The target is an acetyltransferase of the GNAT family, from Alphaproteobacteria: MTAVTLDASGLRLRSTDIADLTFVREAESAPENRAFVGQWTEAEHAACMDDADCRHLVIEDPRNGELLGYVVLQGLRDPSRAMLLRRLVVARKGRGAGPRAVEAVIRHCFDDCGLHRLWLEVREDNPAARRIYERFGFVTEGRQRESVKVGESYVDTLWMSMLENEYAARSRSASKIAPRWSDLR

The starting design is a 90-residue minibinder: MREKYEVELEPSPFKSGKAKKYRSKKDGTLFIIFEDKKGDLRLYMYNKKTKRAFDGVRKKSEKSKKFKDSKGRKIELVREGKNKAIFEVD

This is the structural model for those sequences.
């Protein structure tokens, strides 16, 4: 599997190294993330890094190398050119890293991977994440009733997706209205 | 059948991101082994079919470490000098 490094939206996405896994575990287990992100062992993360169908990336500040979060994508070998955004975890909230990371992932998937469809599940009780995905144009496809057990209760998840023609249209519209999208290419 | 792996550890696995990887011929289990920055020897095991994972640590103060997974499979991890390790799995 070829190592990935790309800069977008003031962030760097790069392939995760074994040395990053302590940070990855700390980010996903932090109180603000633990409620919404499954907990993997380091062995499970490392296996994802070795799986040709998966892409495990860290998010870092390209200026100083600070680790800001991590991303897991699945479906690189899907013949339908569809990938699941399995995880997007930001270690520090309130610095705008969430929206910037989503944008960087979208660009990576469509521009670099040649994707037709990027899809995700988001818990109904996670409105911050839902708002970010909606702002970037993800479309709700359905609701999976009581699909996640949280303690002794159950919550619904929403399925959301973006298609390549929707991505292309947003890129063209952003170019016409303002050069903001030209900064993101 | 018991599998034995003799490993030459990477000198700077955290700098290069490189760790030694092996696959079980018996069941396809992925093994990843490296020395962490504390000097502890780490062994990650994952079987994609069964979704079973194991994360073992032999601290540098220990001569060897024996583990059992949830199914009672025996694992032994030994440091044999500066850059060498052995691990064995049932």
């Amino acid at each position: 599997m070829t190592a990935v490094t790309l800069d977008a939206s003031g962030l760097r996405l790069r392939s995760t190294d074994i040395a990053d896994l302590t940070f990855v575990r700390e980010a996903e287990s932090a109180p603000e993330n633990r409620a919404f992100v499954g907990q993997w062992t380091e062995a499970e993360h490392a296996a994802c890094m070795d799986d040709a169908d998966c892409r495990h990336l860290v998010i870092e500040d390209p200026r100083n190398g600070e680790l800001l979060g991590y991303v897991v994508l699945q479906g690189l070998r899907d013949p339908s050119r569809a990938m699941l955004l399995r995880r997007l975890v930001v270690a520090r909230k309130g610095r705008g890293a969430g929206p910037r990371a989503v944008e960087a992932v979208i660009r990576h998937c469509f521009d670099d991977c040649g994707l037709h469809r990027l899809w995700l599940e988001v818990r109904e009780d996670n409105p911050a994440a839902r708002r970010i995905y909606e702002r970037f144009g993800f479309v709700t496809e359905g609701r999976q009733r009581e699909s996640v057990k949280v303690g002794e209760s159950y919550v619904d998840t929403l399925w959301m997706s973006m298609l390549e023609n929707e991505y292309a249209a947003r890129s063209r519209s952003a170019s016409k209205i303002a050069p903001r999208w030209s900064d993101l290419r | 059948m018991r599998e034995k792996y003799e490993v030459e550890l990477e000198p700077s696995p955290f700098k290069s991101g490189k760790a030694k990887k092996y696959r079980s011929k018996k069941d396809g289990t992925l093994f990843i082994i490296f020395e962490d920055k504390k000097g502890d020897l780490r062994l990650y095991m994952y079987n994609k079919k069964t979704k079973r994972a194991f994360d073992g640590v032999r601290k540098k103060s220990e001569k060897s470490k024996k583990f059992k997974d949830s199914k009672g499979r025996k694992i032994e991890l030994v440091r044999e000098g500066k850059n060498k390790a052995i691990f064995e799995v049932d």

The site centres on the target's Ile18 and a mostly helical stretch from Thr41 to Asp51, where small alanines lie among acidic residues. The binder covers it with a β-sheet, offering aromatic and aliphatic side chains flanked by lysines and arginines. Every structure and outcome here is computed, and none comes from a binding experiment. Each mutant is made from, and compared with, the current lead, initially the starting design.

## Position 21

What does K21H do? The mutant is expected to be a weaker binder and is discarded. The binder's Lys21, on strand 2, lies against target Asp50 and forms a salt bridge with it. Histidine is shorter and mostly uncharged, so it probably cannot sustain that pairing, although the mutant cannot be placed reliably enough to tell.

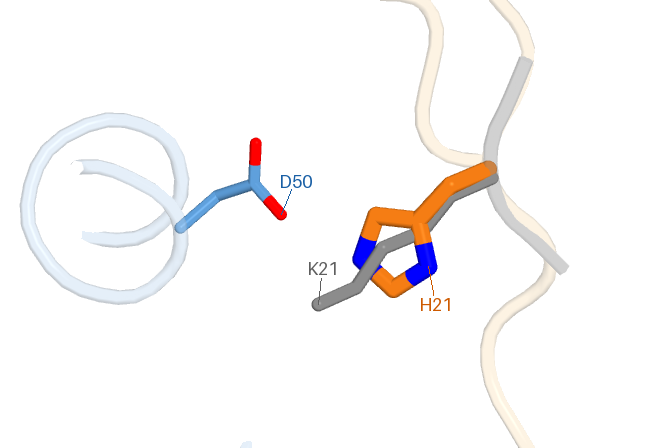
K21H near target Asp50, with the old side chain gray, the new one orange and target residues blue. In every panel, a dashed line is a polar contact in that particular model; the discussion ignores those that don't recur across predictions.

## Position 14

How does F14Y fare? It is expected to be a stronger binder and becomes the current lead. In a binder loop, Phe14 has no lasting contact with the target, whereas Tyr14 rests against target Asp17 and Ile18. The binder's Phe34 also reaches target Ala19. The added hydroxyl may help the ring settle where greasy and polar surfaces meet.

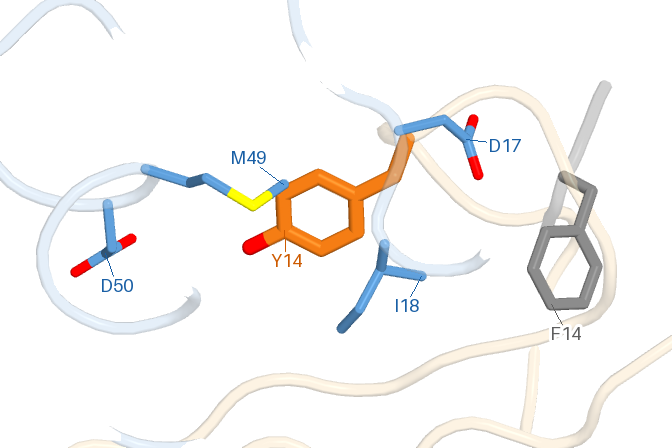
F14Y with target Asp17, Ile18, Met49 and Asp50.

## Positions 34 and 42

What follows from F34Y+R42I? A much weaker binder is expected, with no dependable binding position, so the current lead stays. On strand 3, the binder's Phe34 covers target Ile18 and Ala19, while Arg42 on strand 4 pairs with target Glu42. The mutant brings a hydroxyl to a nonpolar contact and removes a positive charge near an acid. Either could contribute.

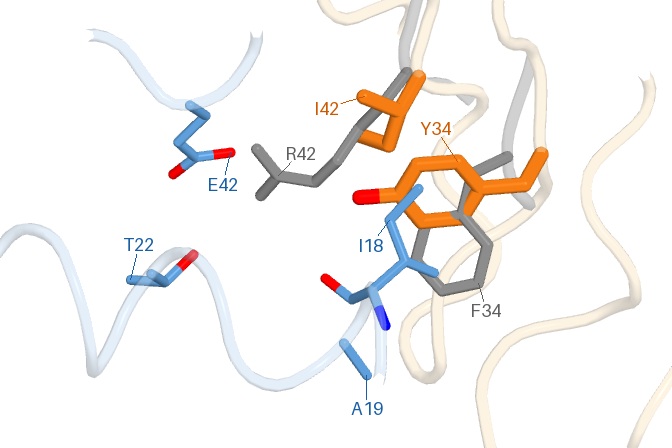
F34Y+R42I with target Ile18, Ala19, Thr22 and Glu42.

## Positions 14, 21, 23 and 44

What about Y14F+K21Y+R23E+Y44G? This mutant is expected to bind far more weakly and is dropped; its placement is uncertain. The binder's Tyr44, on strand 4, spans target Ile18, Leu21, Glu42, Ala43 and Ala46 and hydrogen-bonds to Glu42. Glycine can replace none of that. The binder also gives up the Tyr14 hydroxyl and the salt bridges from Lys21 and Arg23 to target Asp50, which Glu23 would probably repel.

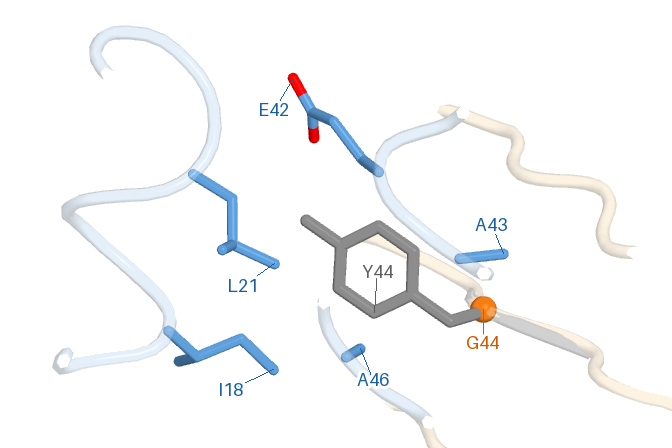
Y44G with target Ile18, Leu21, Glu42, Ala43 and Ala46.

## Positions 14, 45, 53 and 58

Where does Y14K+M45S+A53V+R58L land? It is rejected as a much weaker predicted binder, with no clear docking arrangement. Lysine removes the binder ring that meets target Asp17 and Ile18, and valine adds bulk where Ala53, on strand 5, meets target Glu44. The binder's Met45 only grazes target Ala43, and Arg58 makes no regular contact. The lost ring is a plausible cause, but is not tested alone.

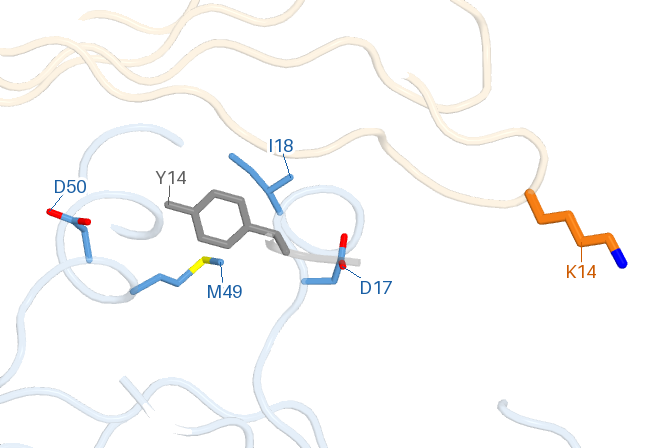
Y14K with target Asp17, Ile18, Met49 and Asp50.

## Positions 32 and 53

What is the effect of I32L+A53R? Expected binding is far weaker, and the current lead is unchanged. The binder's Ile32, on strand 3, sits against target Ala46, and Ala53 against target Glu44. The mutant's position on the target is unresolved. Leucine branches differently and is less suited to a strand, while arginine, despite its complementary charge, may be too large for an alanine's space.

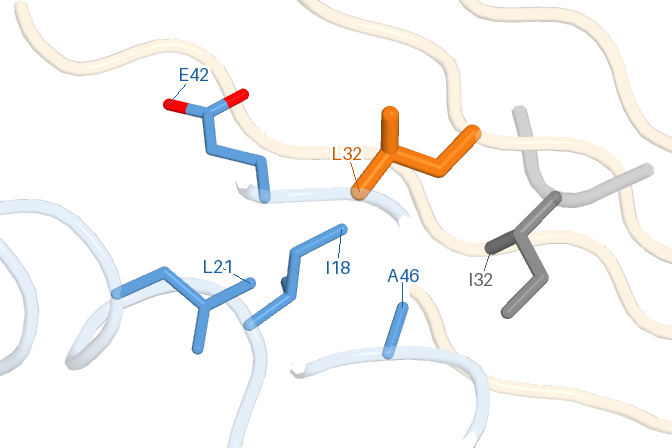
I32L with target Ile18, Leu21, Glu42 and Ala46.

## Positions 15 and 45

How does K15G+M45A compare? The mutant is expected to be a stronger binder and takes over as the current lead. In the binder's loop, Gly15 keeps the backbone hydrogen bond that Lys15 makes to target Asp17, but loses the side-chain packing. Ala45, like Met45, only brushes target Ala43. The binder's Tyr14 leaves target Asp17, and Phe34 leaves target Ala19. These contacts do not explain the gain; glycine may let the loop bend more comfortably.

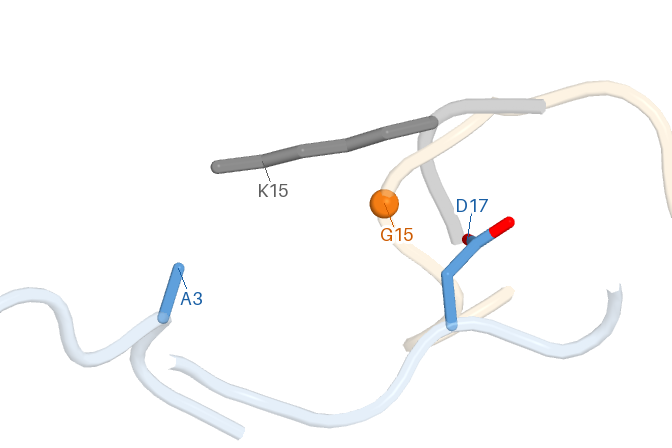
K15G with target Ala3 and Asp17.

## Position 16

What does S16T bring? The expectation is a weaker binder, so serine stays. The binder's Thr16 keeps the backbone hydrogen bond from Ser16 to target Asp17 and adds a side-chain bond to the same residue. That extra bond does not account for the result. Threonine's branched side chain may restrict the loop's shape.

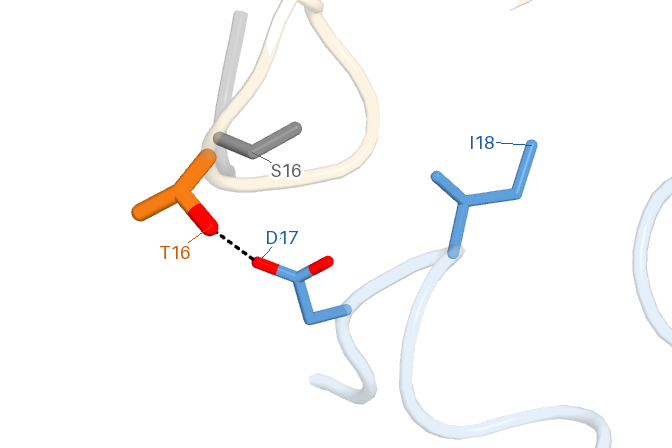
S16T with target Asp17 and Ile18.

## Positions 16 and 34

What happens with S16T+F34R? It is expected to be a far weaker binder, lacks a trustworthy placement and is set aside. Besides altering the binder loop at target Asp17, it replaces the Phe34 ring against target Ile18 with a charged chain. Since S16T alone costs less, arginine probably adds to the loss by suiting that hydrophobic neighbour poorly.

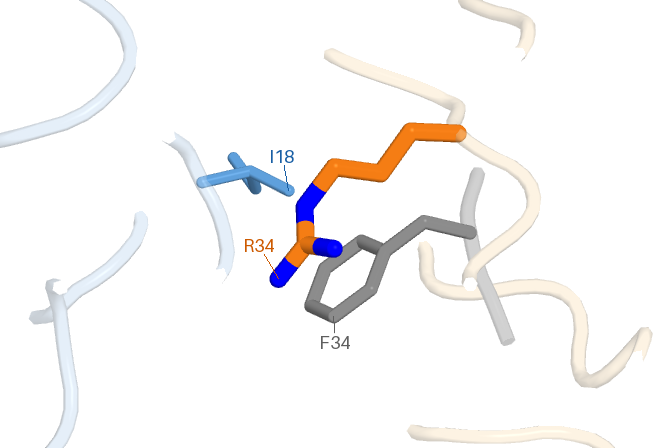
F34R near target Ile18.

## Position 42

What comes of R42K? A much stronger binder is expected, and this mutant becomes the current lead. The binder's Arg42 forms a salt bridge with target Glu42, whereas Lys42 only skims target Thr22 and Glu42. Meanwhile, the binder's Ala53 and Asp55 gain contact with target Thr41. The slimmer lysine may let the sheet seat better while retaining a positive charge nearby. Even a salt bridge can evidently be dispensable in the model.

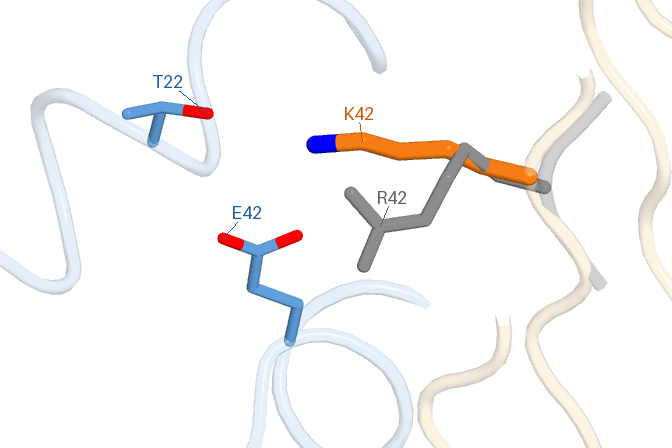
R42K with target Thr22 and Glu42.

## Positions 14, 15, 55 and 88

How does Y14F+G15R+D55S+E88Y turn out? The prediction is much weaker binding with no settled position, and the current lead remains. The binder loses the hydroxyl of Tyr14, which lies against target Ile18 and Met49, and the flexibility of Gly15 beside target Asp17. On strand 5, Asp55 hydrogen-bonds to the backbone of target Glu42 and Ala43, which the shorter serine may not reach. The binder's Glu88 has no persistent target contact. No single cause can be picked out.

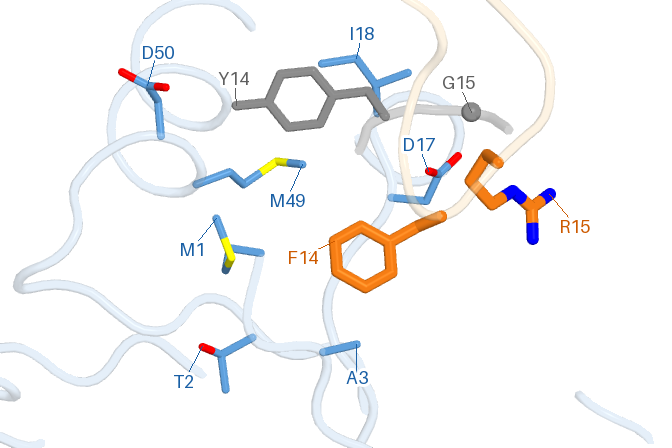
Y14F+G15R with target residues including Asp17, Ile18, Met49 and Asp50.

## Positions 34 and 46

What does F34I+Y46M change? This mutant is expected to be a far weaker binder and is not kept. The binder's Phe34 meets target Ile18, and Tyr46, on strand 4, covers target Glu44 and Ala47. Both replacements are hydrophobic, yet no reliable complex emerges. Flat rings may cover this surface better than branched or flexible chains.

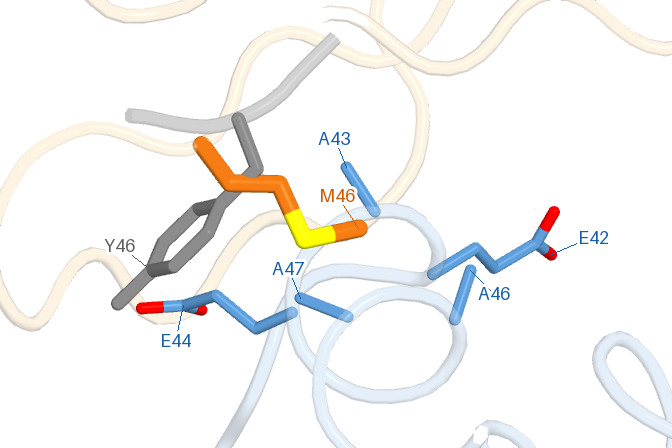
Y46M with target Glu42, Ala43, Glu44, Ala46 and Ala47.

## Positions 34 and 44

What is the result of F34M+Y44P? Again the current lead stands, as expected binding falls sharply and the mutant's placement is doubtful. Both binder rings at these positions touch target Ile18. Proline also abandons the Tyr44 hydrogen bond to target Glu42 and, lacking a backbone NH, could disrupt strand 4 itself.

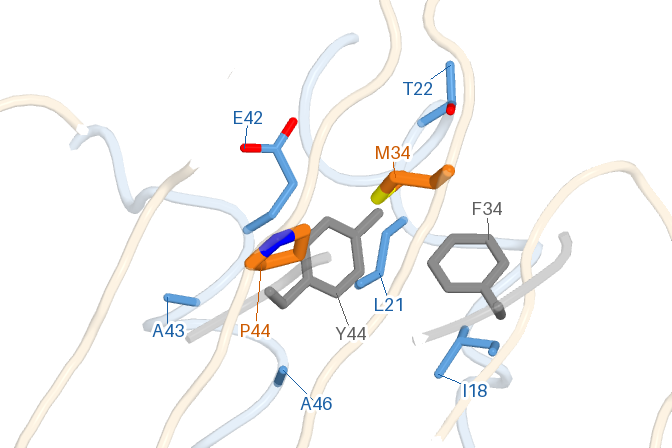
F34M+Y44P with target Ile18, Leu21, Thr22, Glu42, Ala43 and Ala46.

## Positions 52, 53, 54 and 58

How does R52A+A53T+F54L+R58L perform? It is expected to be a stronger binder and is carried forward as the current lead. The binder's Ala53 touches target Thr41 and Glu44; Thr53 leaves Glu44 but adds a hydrogen bond to Thr41. Leu54, like Phe54, scarcely meets target Ala43, and positions 52 and 58 remain without steady contacts.

Elsewhere, the binder's Tyr14 gains hydrogen bonds to target Asp50 and the Ile18 backbone. Binder Glu10 is no longer close to the like charge of target Asp50, while the Gly15 bond to target Asp17 and the Lys48 salt bridge to target Asp51 disappear. Thr53 plausibly helps, but the gain belongs to the whole set.

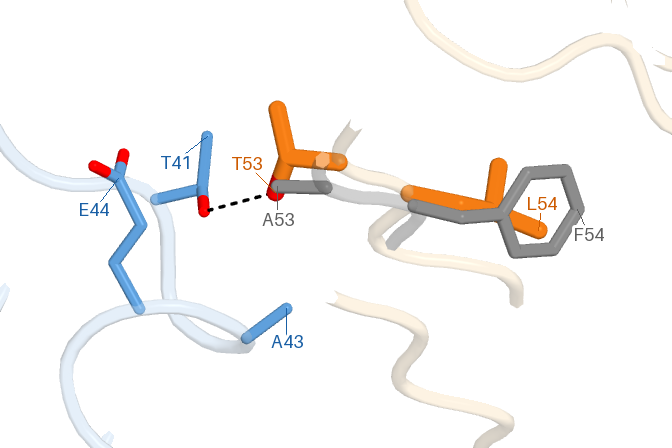
A53T+F54L with target Thr41, Ala43 and Glu44.

## Positions 16, 21, 30 and 55

What do we get from S16A+K21R+L30F+D55A? A far weaker binder is expected, with no convincing placement, and it is discarded. The alanines remove the binder's side-chain hydrogen bonding from Ser16 to target Asp17 and from Asp55 to the target backbone. Arg21 keeps its charge but changes shape beside target Asp50. On strand 3, Phe30 may crowd target Ala47 and Asp50, where Leu30 fits.

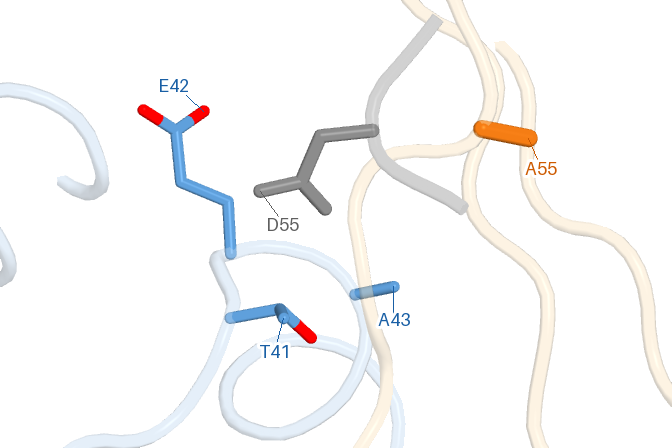
D55A with target Thr41, Glu42 and Ala43.

## Positions 34 and 55

How does F34M+D55N fare? It is expected to be a much weaker binder, so the current lead holds. The binder's Met34 still touches target Ile18. Asn55 removes a like charge near target Glu42 and keeps a hydrogen bond to the Ala43 backbone, but loses the bond to Glu42 and the packing against Thr41 and Glu42. The binder's Tyr14 also leaves target Met49, and Tyr44 leaves target Leu21. A carboxylate may suit the backbone NH groups at the helix start better than an amide, though Met34 could share the blame.

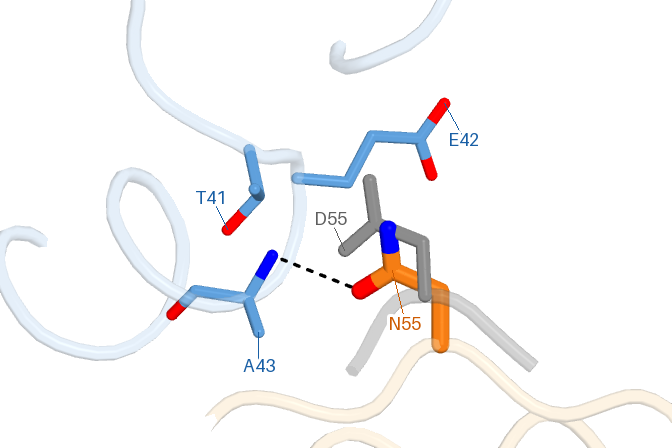
D55N with target Thr41, Glu42 and Ala43.

## Positions 14, 21, 42 and 44

What does Y14S+K21Y+K42Y+Y44A do? Far weaker binding is expected, with no credible placement, and the mutant is dropped. Small residues replace the binder tyrosines that flank target Ile18 and hydrogen-bond to target Asp50 and Glu42. Replacing both lysines also removes positive charge near those acids. Packing and charge complementarity probably suffer together.

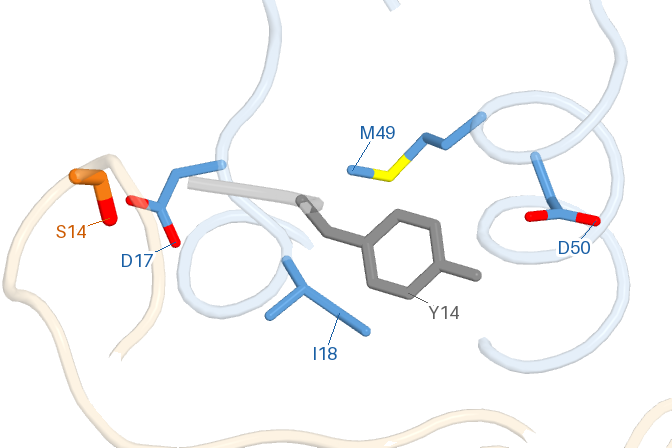
Y14S with target Asp17, Ile18, Met49 and Asp50.

## What the target favors

The best design overall carries F14Y+K15G+R42K+M45A+R52A+A53T+F54L+R58L. It is expected to be a much stronger binder than the start, and its interface is predicted with confidence.

Its sequence is: MREKYEVELEPSPYGSGKAKKYRSKKDGTLFIIFEDKKGDLKLYAYNKKTKATLDGVLKKSEKSKKFKDSKGRKIELVREGKNKAIFEVD

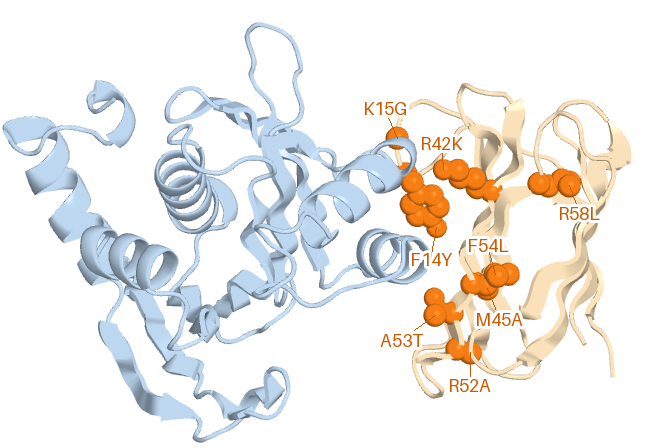
The final complex, with the target pale blue, the binder pale orange and side chains that differ from the start as orange spheres.

The predictions favor aromatic binder residues around target Ile18: Tyr14, Phe34 and Tyr44, with the tyrosine hydroxyls reaching target Asp50 and Glu42. The binder's Leu30, Ile32 and Tyr46 cover the alanines of the target helix. Positive Lys21 and Arg23 meet target Asp50, while small polar residues secure the edges: Ser16 at target Asp17, Thr53 at target Thr41, and Asp55 at the target backbone of Glu42 and Ala43.

Single substitutions give the clearest guidance, favoring tyrosine over phenylalanine at binder position 14, serine over threonine at 16, lysine over histidine at 21 and lysine over arginine at 42. Combined substitutions argue, less directly, against removing the interface rings, replacing Asp55 or putting a large side chain at 53. In these predictions, overall fit matters more than any one added hydrogen bond or salt bridge.